The target, ribosome recycling factor from unclassified Enterobacteriaceae: MLENVVTENKKLMLNVYNSFKKKINKIFVGRTSTKILDDILINCYGTNISLNKVSHIILIDFNTIKINLFDISLINIVKNSIIKSNLNLTVYILNNDIIINLPQINEKRRKELIKNVRCESENGRILIRKIRRESNLKIKTMHKNKIISIDIKNKMEEDVQDETDIYIRKINIKLIKKEKELLLI

The starting design, a 64-residue minibinder: SIEEFLESDDPFDREFFKYLLEYYKDRYEDYKNGDGSNSSDDAKEVLKDLADMIEILEEILAAQ

This is the structural model for those sequences.
Amino acid sequence: MLENVVTENKKLMLNVYNSFKKKINKIFVGRTSTKILDDILINCYGTNISLNKVSHIILIDFNTIKINLFDISLINIVKNSIIKSNLNLTVYILNNDIIINLPQINEKRRKELIKNVRCESENGRILIRKIRRESNLKIKTMHKNKIISIDIKNKMEEDVQDETDIYIRKINIKLIKKEKELLLI
Amino acid sequence: SIEEFLESDDPFDREFFKYLLEYYKDRYEDYKNGDGSNSSDDAKEVLKDLADMIEILEEILAAQ
């Protein structure tokens, strides 16, 4: 009884949104996805350092990333770390830079990815509204059982609706951002 | 928030947001005029979602 319905509602909606974000971020965008390299660690200088701390990572073409290392002596260590990351990338060295070719996305694949993003956004919104409905049912039951007054019921339902609106808008903004990534290539 | 979209004054961004706005306006009209199989409370929520998308895009375009 210490954690009320509104607090649980916020927690559940946050979890849905975080799951949605993970699904959307997994959708690969070849042209703009230097983020595919964000998790790569380089064992150098006696510790593991993020690739972006030891290099400039630049998109030079819609499917091509150039890595310019601050310390060129690391070039083979970095190349091997990228190959070991199992990202199925073509990696080679050119003019003391590391060149990575990403898988290409044709127009049909792009349209498929946009459809998938839109579908996942709809599923996310459906799950948010399901949580709202379940929370409102609990609140209604608490009022029927005289655990809460009508004034408290109305406030709790307002809080649940406000949280619903926040997460629906968050999903919609994330969708527009991902659509921009996919359509402007 | 929409503030991250406002940091770009690229003319292609404005044309992109105009394209998306027309897309979601068309989906709104298609869904509103669609068959009765989607006339439930779920259909009202879909129309609300499309309206929210339209509103976000209009806010972005008006700020530019």

The site lay on the target's helices. One helix presented a row of arginines, R118, R125, R129 and R132. Beside it, the stretch from Q161 to L184 mixed hydrophobic residues, including I173, L175, I176, L183 and L184, with polar and charged ones, including D165, R169, N172, K177, E179 and K180.

The starting binder met this surface with three helices. On helix 1, E4 paired with target K177, and F5 lay against I173, I176 and K177. On helix 2, D13, F16, L20 and Y24 covered the target's C-terminal end, while Y23 hydrogen-bonded to target R118. On helix 3, E45, D49 and E59 formed salt bridges to target arginines, K48 paired with target D165, and M53, I56 and L57 gathered around target I176.

Each mutant was made from the running best and compared with it, and every mutation was in the binder. All structures and binding outcomes here were predicted by computer, not measured.

S1Y left predicted binding essentially unchanged. The serine, in a loop at the binder's N-terminus, only grazed target I173, and the tyrosine found no lasting partner. Chain ends are often mobile, which may be why a larger side chain gained nothing there. The starting design remained the running best.

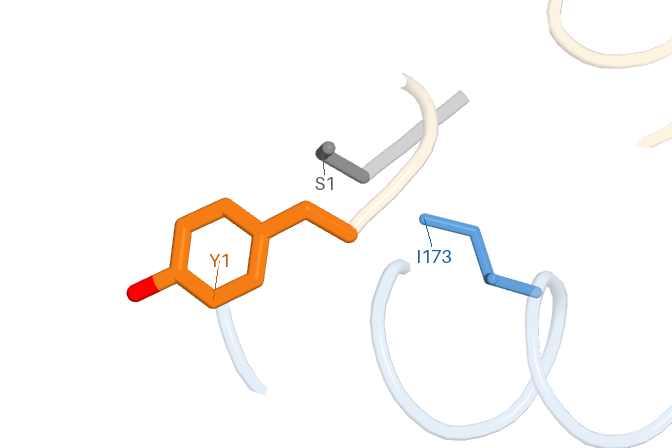
S1Y near target I173, with the old side chain in gray, the new one in orange and the target residue in blue. Only one of the repeated predictions is pictured each time, with dashes for its possible hydrogen bonds; the text counts only contacts that most of the models share.

F12S was predicted to stabilize the complex and became the running best. Neither side chain at this helix 2 position had a steady contact with the target. Elsewhere, binder E55 gained a salt bridge to target R169, while binder F5 lost its packing against I173 and binder M53 its packing against L175. Removing the ring may have let the binder settle differently, but the contacts did not clearly explain the gain.

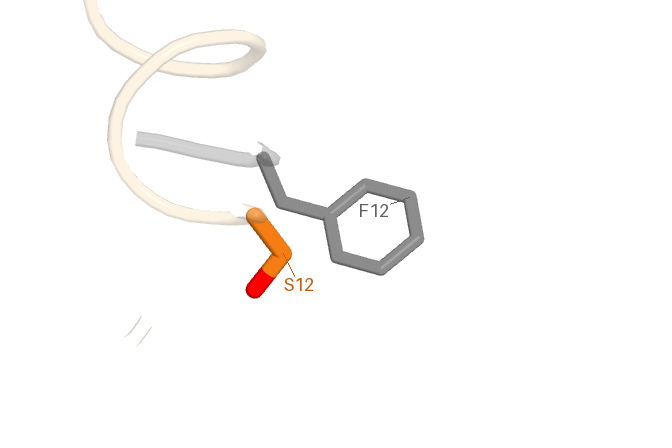
F12S, with no target residue near enough to be drawn.

D49G scored far below the running best. The aspartate on helix 3 had rested against target R125 and formed salt bridges with R125 and R129. Glycine kept none of this, and binder E45, a turn away, also lost its bridge to R129. The likely cost was the loss of negative charge beside the arginines, perhaps compounded by glycine's tendency to loosen a helix.

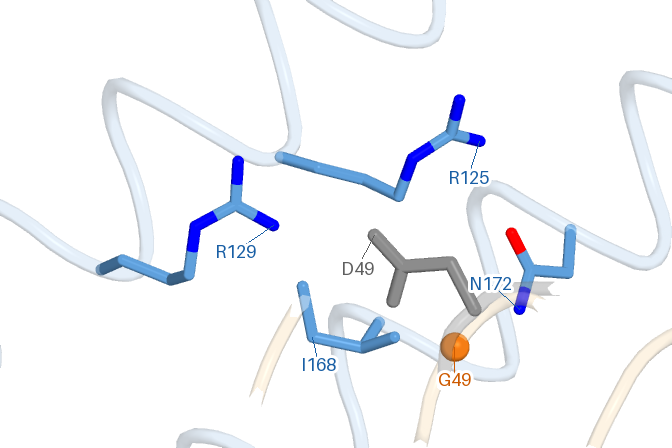
D49G among target R125, R129, I168 and N172.

With L20H, predicted binding was greatly reduced. In the running best, this helix 2 leucine lay against target E179 and L183, and the histidine touched the same residues. Its neighbours shifted, however: among other changes, binder F17 came off target I176 and binder Y19 came off L183. A flat, polar ring probably fitted less well than a branched hydrocarbon, even with the same partners.

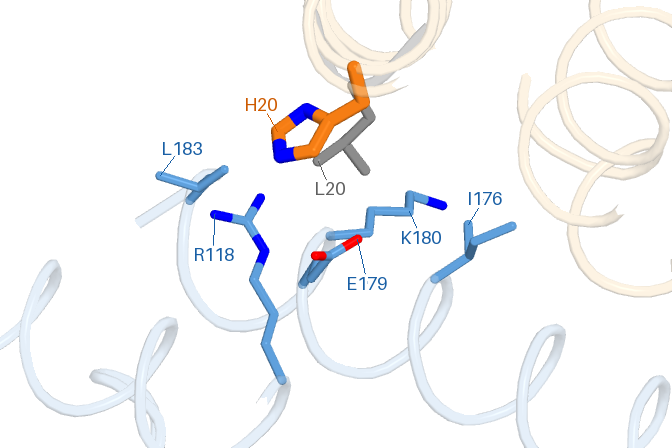
L20H with target R118, I176, E179, K180 and L183.

L20Y made a much poorer predicted binder. Tyrosine also kept contact with target E179 and L183, and again binder F17 lost I176 and binder Y19 lost L183. That two different rings disturbed the same neighbours suggested that the shape or nonpolar character of leucine supported the surrounding packing. L20 was retained.

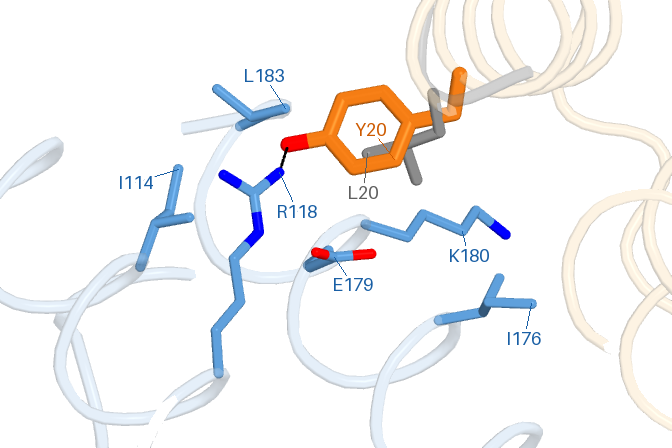
L20Y with target I114, R118, I176, E179, K180 and L183.

E55P was predicted to be harmful. The glutamate on helix 3 had paired with target R169, whereas proline made no lasting contact, and packing along helix 2 was rearranged as well. Proline lacks the backbone amide hydrogen that a helix uses for hydrogen bonding, so either the missing charge or a distorted helix could have been responsible. This mutant could not separate the two.

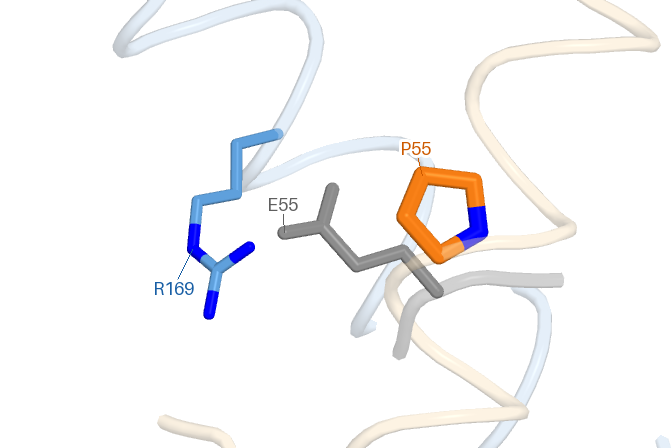
E55P beside target R169.

Y24F was predicted to destabilize the complex severely. The tyrosine on helix 2 had both leaned on target E179 and hydrogen-bonded to it, while phenylalanine merely brushed L175 and E179. Binder F17 also lost target I176, and binder E55 lost its bridge to R169. Since the two side chains differ only by a hydroxyl group, its bond to the carboxylate probably anchored the ring and helped seat the helix.

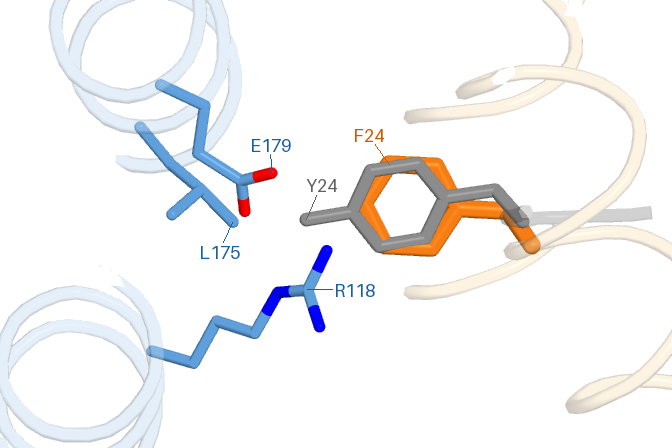
Y24F with target R118, L175 and E179.

L57I scored about level with the running best and was not kept. Leucine and isoleucine both sat against target I176 from helix 3, although some contacts on helix 2 were exchanged for others. The position apparently accepted a different branching pattern in a hydrophobic side chain of the same size.

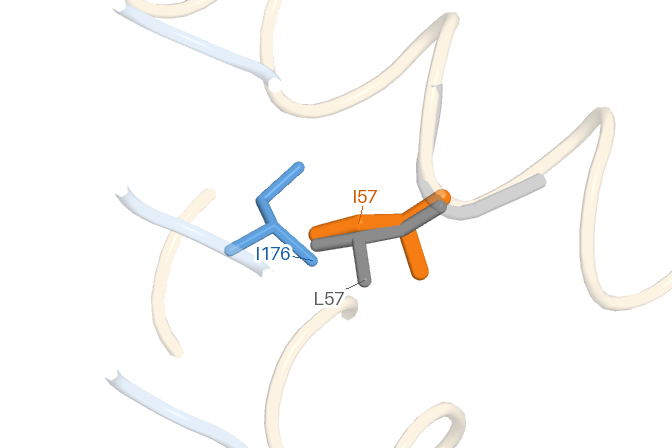
L57I next to target I176.

F5K made no appreciable difference to predicted binding. The phenylalanine on helix 1 had covered target I176 and K177, and the lysine only skimmed K177. Binder E4 lost its salt bridge to K177, while binder L6 came into contact with that lysine. Either the new contact compensated or this part of helix 1 contributed little, and F5 stayed.

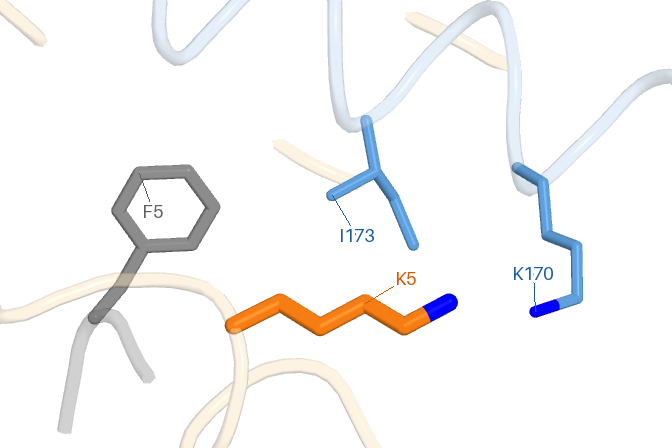
F5K with target K170 and I173, the old binder laid onto the new pose.

D49Q reduced predicted binding. Glutamine still lay against target R125 and made hydrogen bonds to R125 and N172, but its neutral amide could not replace the salt bridges to R125 and R129. Binder D52 also lost a bridge to target R169. The drop was smaller than with glycine, which suggested that polar contacts recovered part of what the charge had supplied.

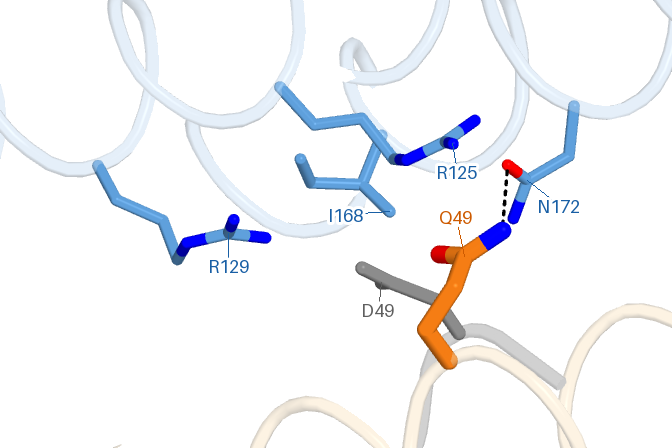
D49Q among target R125, R129, I168 and N172.

F5L was predicted to be harmless, though no improvement, and was set aside. Leucine touched target I173 and K177 where phenylalanine had touched I176 and K177, and the bridge from binder E4 to K177 disappeared again. Together with the lysine mutant, this implied that neither the aromatic ring nor that bridge was essential.

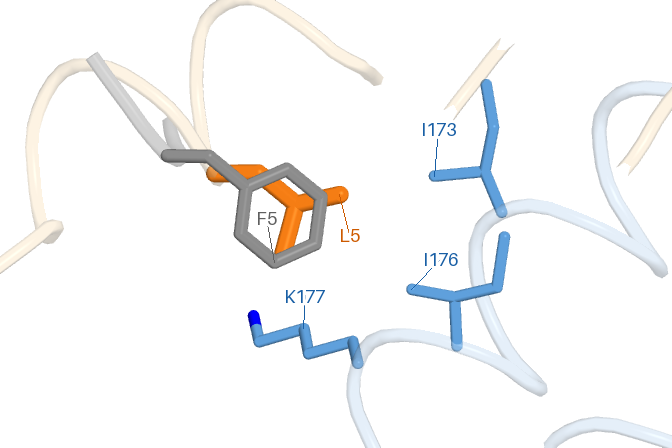
F5L with target I173, I176 and K177.

D49Y was predicted to be very harmful. The tyrosine rested on target R125 and reached L175, but the aspartate's salt bridges were gone, as was the one between binder E45 and target R132. Added packing, here and from binder F5 and M53, seemed a poor substitute for an acid facing such a positive patch.

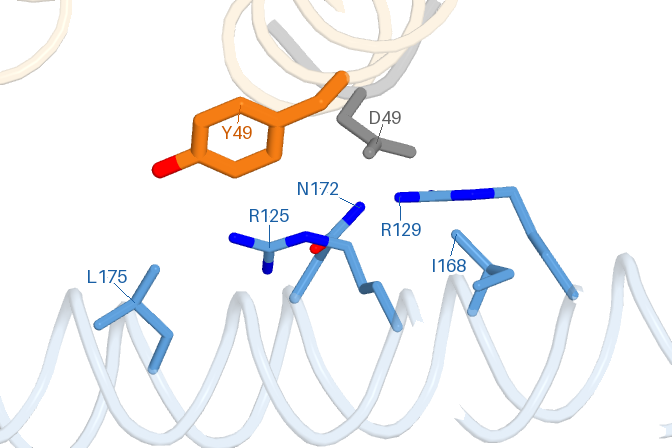
D49Y among target R125, R129, I168, N172 and L175.

After D26K, predicted binding was about the same, and the running best stood. Neither residue at this helix 2 position engaged the target steadily, and no contacts changed elsewhere. Even against an arginine-rich site, a charge reversal was tolerated, presumably because it lay outside the interface.

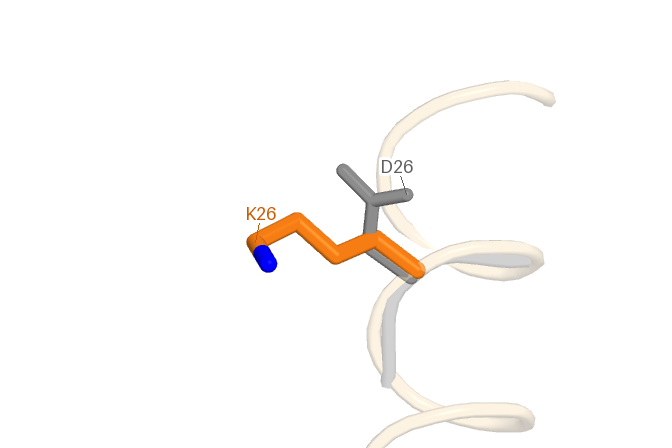
D26K, with no target residue within drawing range.

E4W neither stabilized nor destabilized the predicted complex to any clear extent, and it was not carried forward. It traded the glutamate's salt bridge with target K177 for tryptophan packing against target I173. The two interactions may have been of similar worth, or both minor, as the tolerance at neighbouring position 5 suggested.

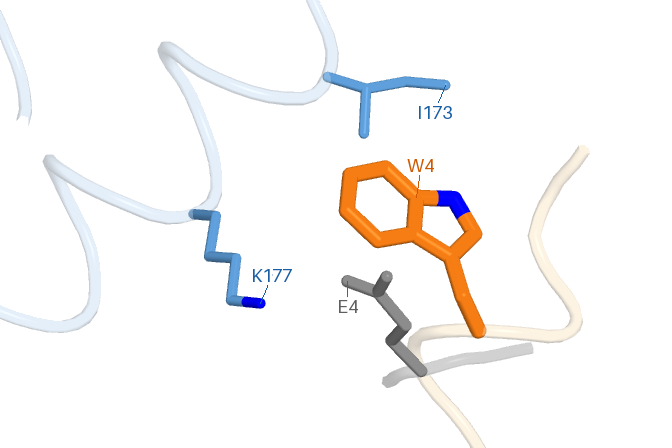
E4W with target I173 and K177.

D49K was a far poorer predicted binder than the running best. The mutant could not be placed reliably on the target, so its contacts were unknown. The aspartate had paired with target R125 and R129, and a positive lysine in its place would be expected to repel them. That reading agreed with the other mutations at this position, all of which removed the negative charge and scored lower.

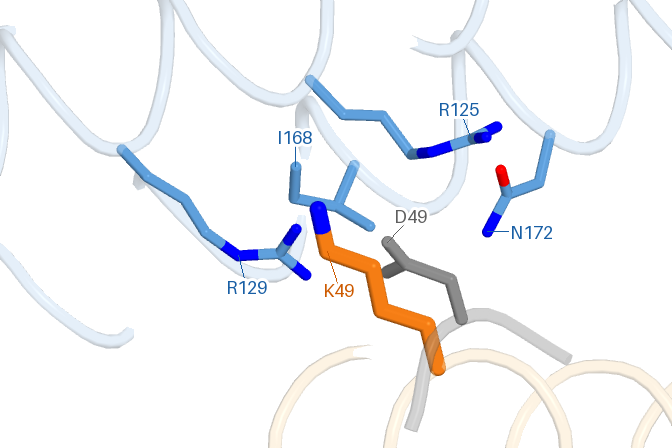
D49K laid onto the earlier design's pose, with target R125, R129, I168 and N172.

F16A improved predicted binding, and the mutant, which also carried F12S, became the running best. On helix 2, alanine touched target L183 and L184 just as phenylalanine had, and no contacts changed elsewhere, so the contacts alone did not account for the result. One possibility was that a methyl group sufficed to meet these leucines and the ring was bulkier than the spot comfortably allowed.

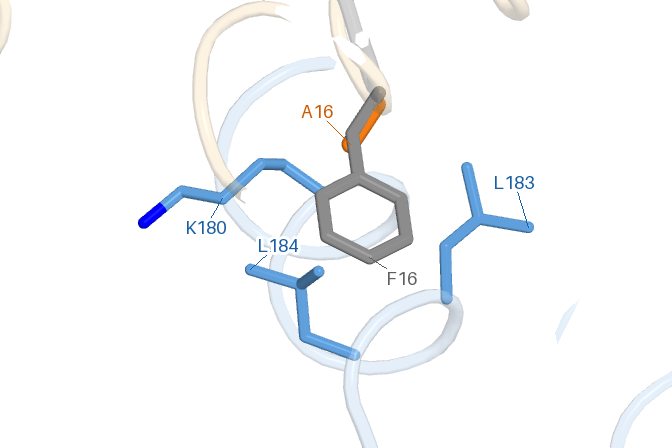
F16A with target K180, L183 and L184.

D13S scored much the same as the running best and was not adopted. The aspartate on helix 2 had lain along target K180 and formed a salt bridge with it, whereas serine made only glancing contact with K180 and L184. Salt bridges at the edge of an interface compete with water and often add little, which could explain why this aspartate was dispensable when D49 was not.

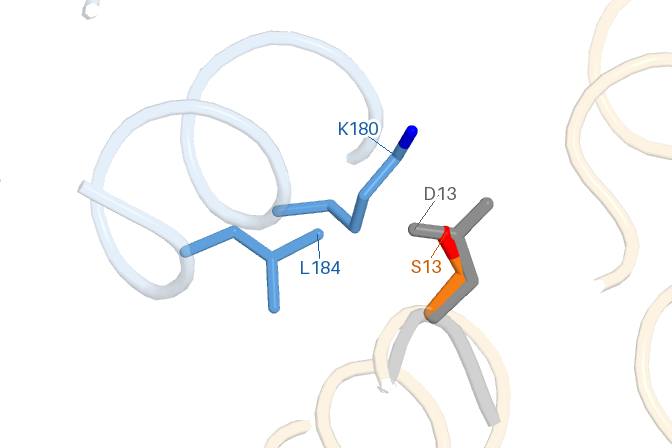
D13S with target K180 and L184.

The best design overall carried F12S and F16A: SIEEFLESDDPSDREAFKYLLEYYKDRYEDYKNGDGSNSSDDAKEVLKDLADMIEILEEILAAQ

It was a far better predicted binder than the starting design, and its interface was modelled with confidence.

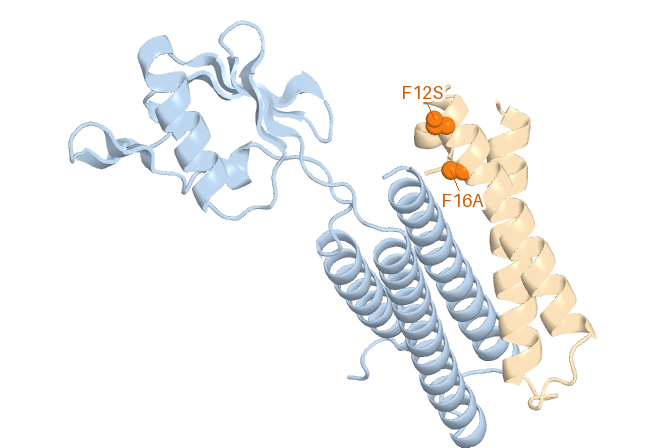
The whole final complex, with the target in pale blue, the binder in pale orange and the changed side chains, S12 and A16, as orange spheres.

The predictions favored a binder that met this target mainly through helices 2 and 3, with the clearest demands at positions 49, 24 and 20. They favored a negatively charged aspartate at 49 against target R125 and R129, a tyrosine at 24 with its hydroxyl bonded to target E179, and an aliphatic leucine at 20 against target E179 and L183. Small side chains did better than phenylalanine at 12 and 16. The best design also kept hydrophobic M53, I56 and L57 around target I176, and acidic D52, E55 and E59 around target R169, although of these only 55 and 57 were tested. Binder positions 1, 4, 5, 13 and 26 tolerated the mutations tried, and 57 accepted isoleucine. The changes to avoid, by these predictions, were removing or reversing the charge at 49, dropping the hydroxyl at 24, putting a polar aromatic ring at 20, and placing proline in helix 3 at 55.